Antibody Fv design against a betaproteobacterial DUF4936 protein

The site on this DUF4936 domain-containing protein, from unclassified Betaproteobacteria, mixes aromatic and aliphatic side chains with acids, bases and amides across strands, helices and loops. A binder has to cover the nonpolar surface while giving partners to the polar groups it shields from water. All structures and binding outcomes here are inferred by computation, not measured.

Target sequence: MTLGYYVYYRVAIDQAERAKRVVAALQQDVLALTGVRGRLLHRRDDPATWMEIYEGIADQRAFDASLAAAVDRCAFSSVLAAGSQRITEIFGPV

Starting Fv: VH: QVQLVQSGAEVKKPGASVKVSCKASGYTFTSYNMNWMRQAPGQGLEWMGWINTFTGKPTYADKFQGRVTFTLDTSISTAYMELSRLRSDDTAVYYCARRLRGYTDGGFDKWGQGTLVTVSS VL: DVVMTQSPLSLPVTLGQPASISCRSSQSLESIFGNNYLHWYLQKPGQSPQLLIYLASDRAWGVPDRFSGSGSGTDFTLKISRVEAEDVGVYYCMQTLQILRTFGQGTKLEIK

A model of the two together, with the target as the first chain:
Amino acid sequence: MTLGYYVYYRVAIDQAERAKRVVAALQQDVLALTGVRGRLLHRRDDPATWMEIYEGIADQRAFDASLAAAVDRCAFSSVLAAGSQRITEIFGPV
Amino acid sequence: QVQLVQSGAEVKKPGASVKVSCKASGYTFTSYNMNWMRQAPGQGLEWMGWINTFTGKPTYADKFQGRVTFTLDTSISTAYMELSRLRSDDTAVYYCARRLRGYTDGGFDKWGQGTLVTVSS
Amino acid sequence: DVVMTQSPLSLPVTLGQPASISCRSSQSLESIFGNNYLHWYLQKPGQSPQLLIYLASDRAWGVPDRFSGSGSGTDFTLKISRVEAEDVGVYYCMQTLQILRTFGQGTKLEIK
């Protein structure tokens, strides 16, 4: 029916404030492109681990394309901890 | 059927460049990232990087940064890898492989047949 | 960099007998959702690699059920319940949790 996207990564400690601004801009872009409002959380016991959440996804291919384009436009890799990447896990209803 | 067909074997001299093509068929090219690996004779596999086939943005393994370039021609569903300033230890079989759909970094489910590049003086 | 260590490097097996290959990583490959970003490939003689197992335990399309993967964190195993002649080749593990993808050094399976 609809899918949920759960995207996590580690942020470079000295880039946390910049990363907040980068992700805020990224999520506004995704909202404008797709109508999907994202959320942003961090792991309680590891504040460098962040998660973006996007739910209510009906067209996976279209959302993948829009999210990838938004990520590319914001120079996202510059705020990641060394060796880290965006890891996406996708869930659907049972 | 999903296929990745690579260009033919190349013999090059040290200092030259090589460009290997990887033509995709049987699937939506821009929906799957393309990875590049190499395998020296009798050795294991080494990842060189990948290109996002939708955005065209490459990511290179640090070892190859500055010598390798990944490009696309989406009109013919083809990815390219160009390696410059070749050395004899660049002699290897070069592979393209697409990422498994539906999972970020979920492994490579289809591989090209490989392109042997021989670098000798 | 995540170092992937396979054992054994050479594995002679009698046809019809089980085989087991170990892969250990220098860092955990487990995501925060519990998925393990560890994959297994077989490279048959003269061929390109083919995906056998992805995410530690999921069989790729068309892979016989005599192949199974298990493990989590840093310790993973590929098992073949009954080795057949077509299983000959080099087996590689690979991780994709970190941005730099790294392979094990390979395990050559031969029929003795």

Binder residues are marked HC (heavy chain) or LC (light chain), and unmarked residues belong to the target. Numbering runs sequentially along each chain rather than following an antibody scheme. Each variant is made from and compared with the baseline, the best design so far.

1. HC G102L is predicted to bind better than the starting Fv and becomes the baseline. In CDR-H3, the glycine only grazes Q60 and I90, and the leucine finds no stable contact in this model. HC Y103 gains packing on I90, while LC Q98 loses its backbone hydrogen bond to Q85. These contacts do not clearly explain the gain, though replacing a flexible glycine may steady the loop.

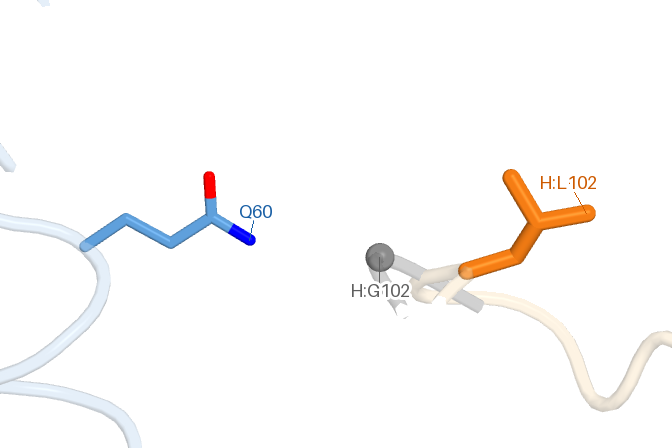
HC G102L near Q60, with the old side chain in gray, the new one in orange and target residues in blue. The close-ups each come from a single predicted structure, whose polar contacts are dashed; the text counts only contacts that most of the models share.

2. HC S31T leaves predicted binding about the same and is not kept. The CDR-H1 serine brushes R61, and threonine, with its extra methyl group, packs against it. A little more nonpolar contact with this arginine appears to be worth little.

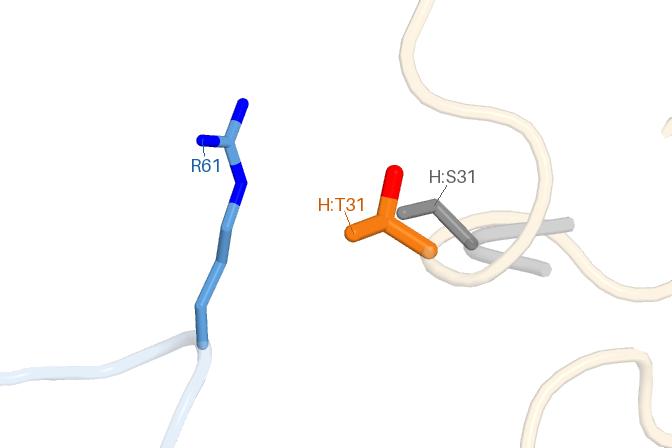
HC S31T beside R61.

3. HC F54L + HC Y103S + LC I32M + LC L97T is a far poorer predicted binder. HC L54 still rests on A65, but HC S103 gives up the tyrosine's packing on Q60 and I90 and only skims T88. LC M32 stays against Y8 but loses the backbone hydrogen bond to it and the contact with M51. LC T97 keeps its bond to Q85 but leaves I87. The combined loss of packing probably matters, though no single mutation can be blamed.

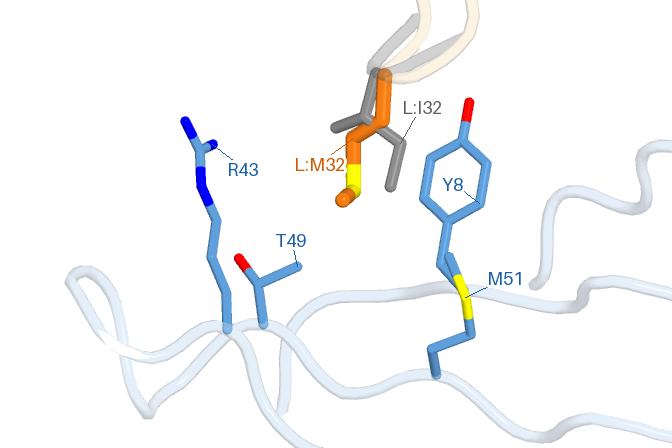
LC I32M with Y8, R43, T49 and M51.

4. HC S31I + HC F54L + LC S31A + LC F33D is expected to reduce affinity sharply. No reliable bound arrangement emerges, so only the old contacts offer clues. In the baseline's CDR-L1, LC F33 lies against Y6, Y8, M51, E89 and F91, and LC S31 hydrogen-bonds to E89. Aspartate would bring a negative charge into a largely nonpolar patch beside that glutamate, and alanine removes a hydroxyl.

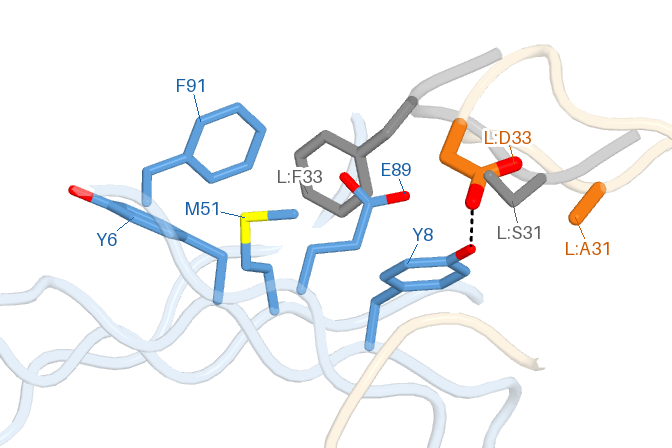
LC F33D + LC S31A among Y6, Y8, M51, E89 and F91.

5. HC F54L + LC S31T + LC F33V + LC I99E underperforms badly in silico, and the complex cannot be modelled with confidence. Valine is nonpolar but probably too short to cover the surface under the LC F33 ring. Glutamate also puts a charge where LC I99 packs on G83 and Q85. Either could contribute, as could the other mutations.

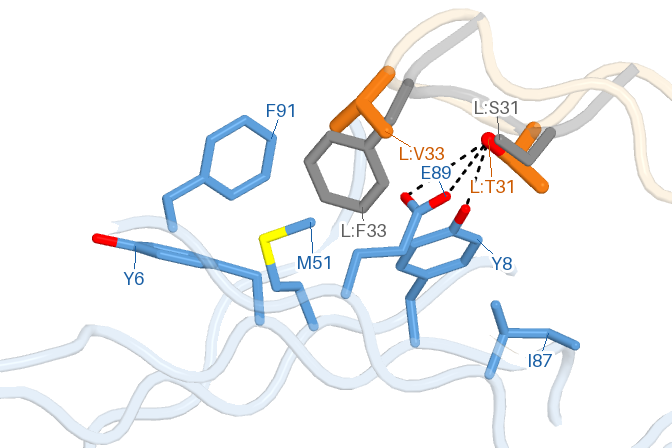
LC F33V + LC S31T with Y6, Y8, M51, I87, E89 and F91.

6. HC T104H + LC F33L + LC L97S + LC I99T is predicted to bind far worse, again without a dependable structure. Leucine lacks the flat face of LC F33, and small polar residues replace the CDR-L3 side chains that cover I87, G83 and Q85. Histidine also adds bulk where HC T104 meets E89. Reduced hydrophobic contact is a plausible cause.

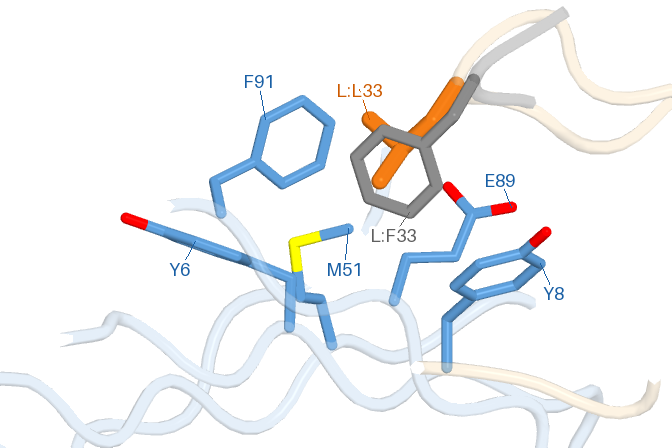
LC F33L with Y6, Y8, M51, E89 and F91.

7. LC T96N makes no appreciable difference to predicted affinity, so the baseline stands. Both residues form a backbone hydrogen bond to Q85, which may explain why the side chain matters little. New packing of HC T55 on A69 and a restored backbone bond from LC Q98 to Q85 bring no evident benefit.

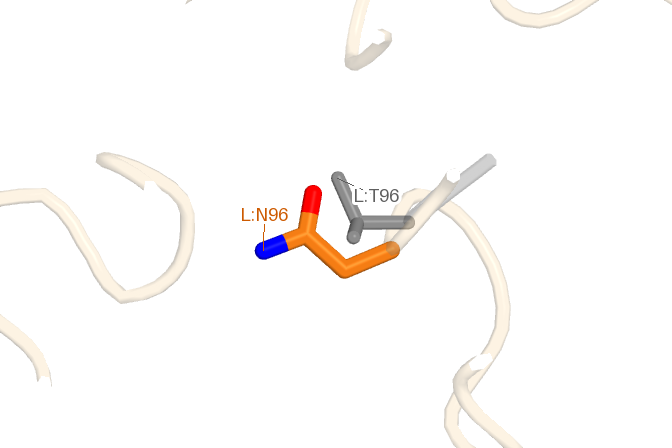
LC T96N, with no target residue near enough to be drawn.

8. HC F54V + HC L100I + LC T96S + LC Q98E is expected to enhance affinity, and all four mutations carry forward. Where LC Q98 rests on G83, the glutamate forms a salt bridge with R10 and a backbone hydrogen bond to Q85. The others preserve existing roles: HC V54 packs on A65, HC I100 has no persistent target contact, and LC S96 bonds to Q85. The new charge pair is the likeliest explanation, but it is not tested alone.

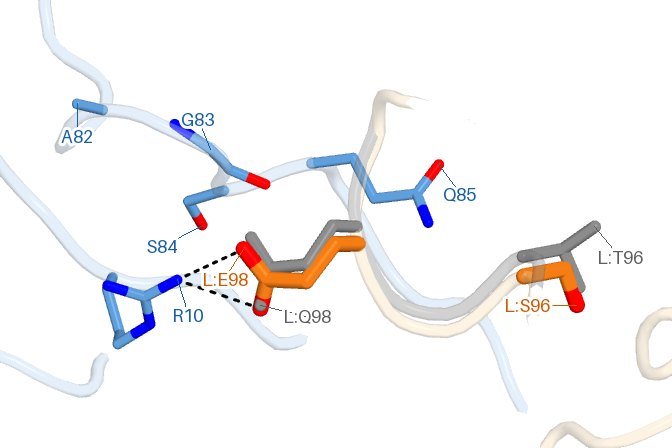
LC Q98E + LC T96S with R10 and the loop from A82 to Q85.

9. LC F33Y is predicted to diminish binding severely. A single added hydroxyl leaves the Fv without a credible placement on the target. The phenylalanine's fit among Y6, Y8, M51, E89 and F91 may leave no room for it, or may bury it without a suitable partner. Together with variants 4 to 6, this suggests that the patch selects for both shape and nonpolar character.

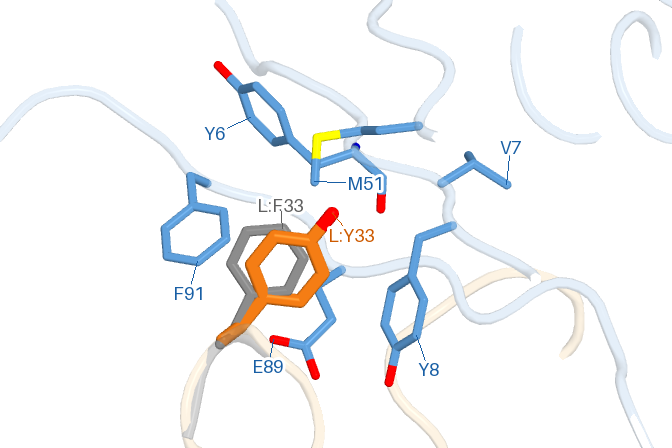
LC F33Y among Y6, V7, Y8, M51, E89 and F91.

10. HC S31D + LC I99V outperforms the baseline in silico and replaces it. The aspartate turns a hydrogen bond to R61, which the serine makes in this background, into a salt bridge. LC V99 retains the backbone-to-backbone bond with G83 and the packing on G83 and Q85, while HC T55 loses contact with D72. Since HC S31T is neutral, charge pairing is a reasonable explanation, although the valine may share the credit.

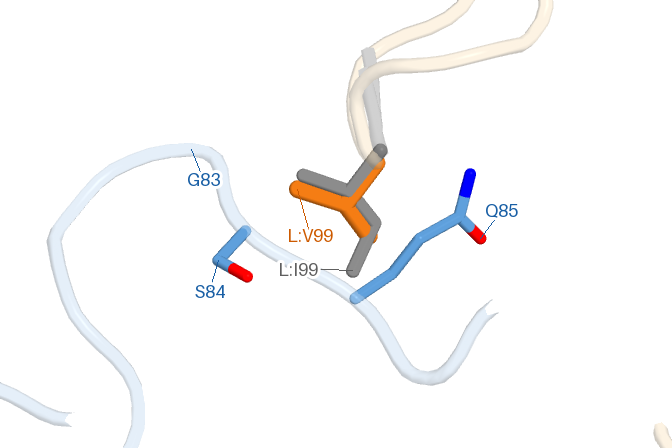
LC I99V beside G83, S84 and Q85.

11. HC L102G, a reversion, is a poorer predicted binder. In the current baseline, the leucine packs on the helix residues Q60, R61 and D64 and makes a backbone hydrogen bond to Q60. Glycine keeps only that bond. The result agrees with variant 1 and suggests that the side chain now contributes by covering the helix.

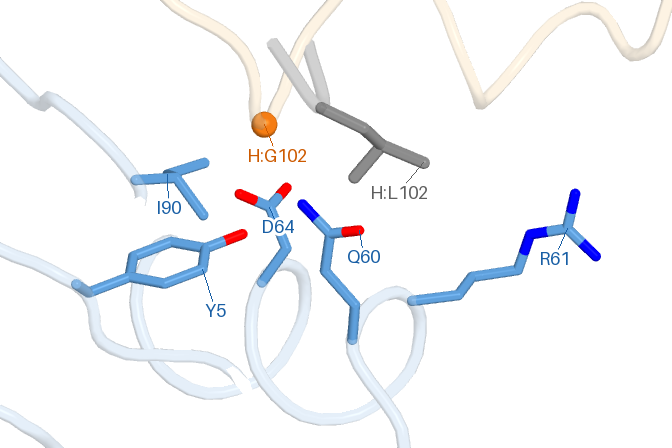
HC L102G with Y5, Q60, R61, D64 and I90.

12. HC L102V + LC S31N + LC L97Y + LC E98Q is expected to reduce affinity greatly, and its binding geometry is unresolved. Glutamine removes the charge that pairs with R10, and valine shortens the side chain lying on the helix. Asparagine and tyrosine add bulk near Y8, E89 and I87. These possible costs cannot be separated.

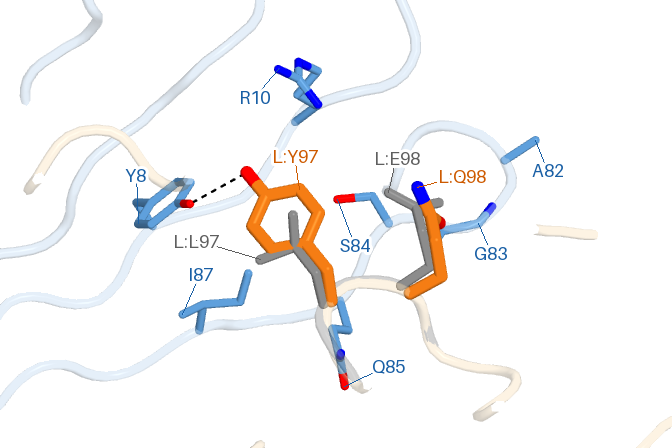
LC E98Q + LC L97Y with Y8, R10, I87 and the loop from A82 to Q85.

13. LC Y37N is predicted to bind much worse. This CDR-L1 tyrosine both packs on I87 and hydrogen-bonds to E89. Asparagine makes no lasting contact, and LC L97 also comes away from I87. The amide can form hydrogen bonds, but it is apparently too short to reach the strand.

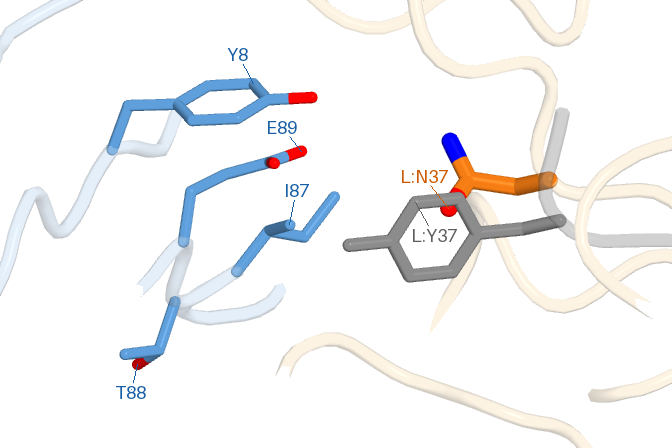
LC Y37N with Y8, I87, T88 and E89.

14. HC Y103Q performs on a par with the baseline in silico and is not adopted. Tyrosine and glutamine each make only glancing contact with I90, and HC T55 regains its packing on D72. In this background, the position seems peripheral enough to do without an aromatic ring.

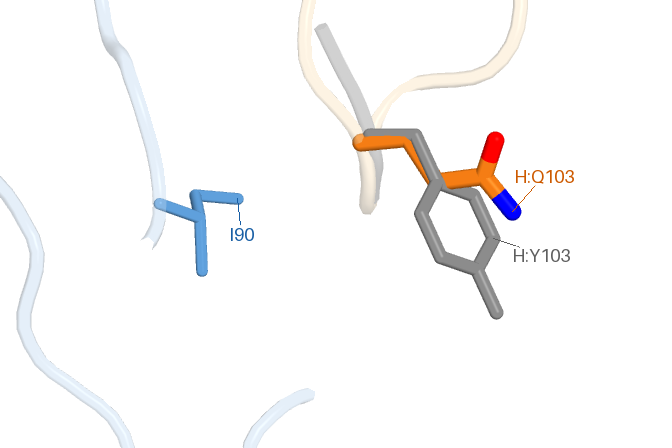
HC Y103Q near I90.

15. HC R101W + LC I32L + LC Y37F + LC R101L yields a much poorer predicted binder. Tryptophan forfeits the salt bridge from HC R101 to D64, and LC L32 holds on to Y8 but loses M51. LC F37 packs on I87 and E89 but lacks the hydroxyl that bonds to the glutamate, while LC L101 drops the hydrogen bond to Q85. Stripping partners from several polar target residues at once probably accounts for much of the decline.

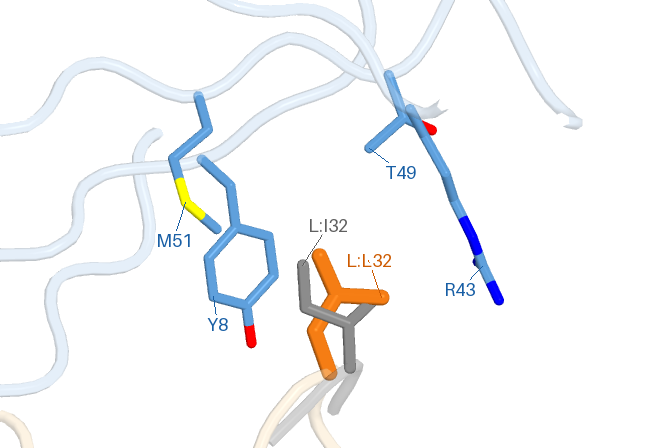
LC I32L with Y8, R43, T49 and M51.

16. LC Y37R is predicted to diminish binding. Arginine forms a salt bridge with E89, and HC T104 gains a hydrogen bond to the same residue. However, neither LC R37 nor LC L97 packs on I87, and LC S31 loses its contacts with Y8 and E89. Engaging E89 may be why arginine costs less than asparagine, but the charge pair does not seem to replace the tyrosine's fit.

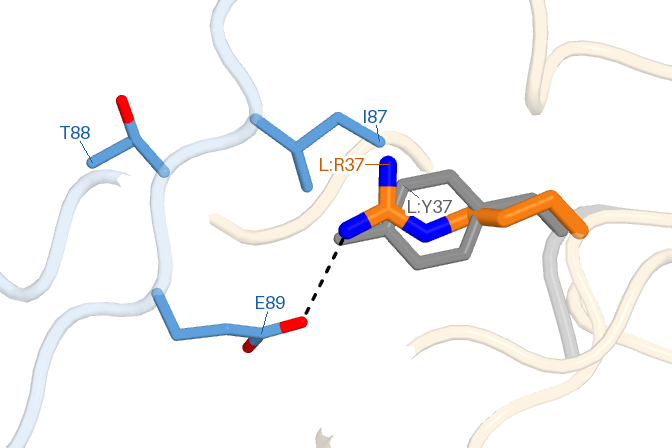
LC Y37R beside I87, T88 and E89.

17. HC V54F + LC L97F underperforms in silico. HC F54 packs on A65 as valine does, and LC F97 adds contact with Y8 while keeping I87 and the backbone bond to Q85. The only loss is the packing of HC R101 on D64, so the contacts explain little. Either larger side chain might shift the fit unfavorably.

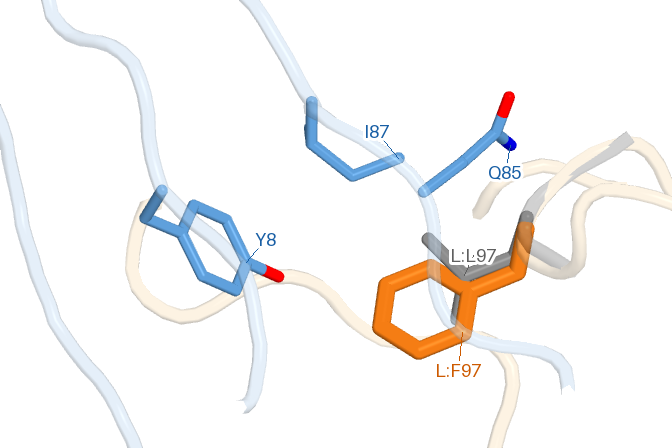
LC L97F with Y8, Q85 and I87.

The best design overall is variant 10, which has a confidently modelled interface and is predicted to bind far better than the starting Fv. It carries HC S31D + HC F54V + HC L100I + HC G102L + LC T96S + LC Q98E + LC I99V.

Final Fv: VH: QVQLVQSGAEVKKPGASVKVSCKASGYTFTDYNMNWMRQAPGQGLEWMGWINTVTGKPTYADKFQGRVTFTLDTSISTAYMELSRLRSDDTAVYYCARRIRLYTDGGFDKWGQGTLVTVSS VL: DVVMTQSPLSLPVTLGQPASISCRSSQSLESIFGNNYLHWYLQKPGQSPQLLIYLASDRAWGVPDRFSGSGSGTDFTLKISRVEAEDVGVYYCMQSLEVLRTFGQGTKLEIK

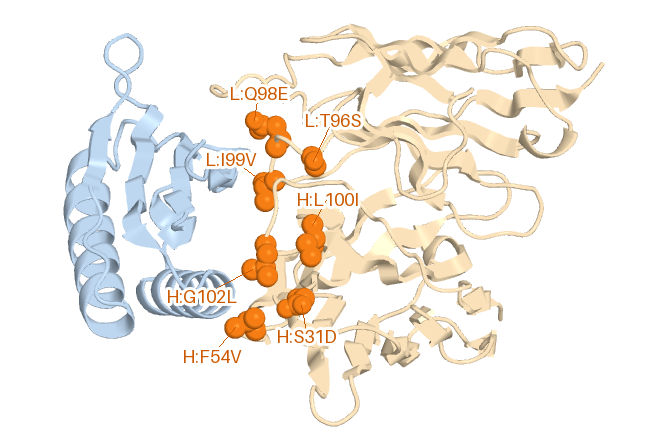
The final complex, with the target in pale blue, the binder in pale orange and side chains that differ from the start as orange spheres.

The predictions favor a closely fitted CDR-L1 on the target's strands. Single mutations give the strongest support to phenylalanine at LC 33, against Y6, Y8, M51 and F91, and to tyrosine at LC 37, spanning I87 and E89. Around them, LC I32 covers Y8 and M51, while LC S31 and LC N35 hydrogen-bond to E89. CDR-L3 holds G83 and Q85 largely through backbone bonds, with LC L97 on I87 and LC R101 also bonding to Q85. On the helix, leucine is preferred to glycine at HC 102.

Around this core, the predictions favor complementary charges: glutamate at LC 98 for R10, aspartate at HC 31 for R61, and arginine at HC 101 for D64, although the evidence for each comes from combined mutations. LC 96 and HC 103 tolerate some polar substitution, and valine suffices at HC 54 and LC 99. The changes to avoid are adding polarity or losing the ring at LC 33, uncovering I87 even in exchange for a salt bridge, and removing several polar partners at once.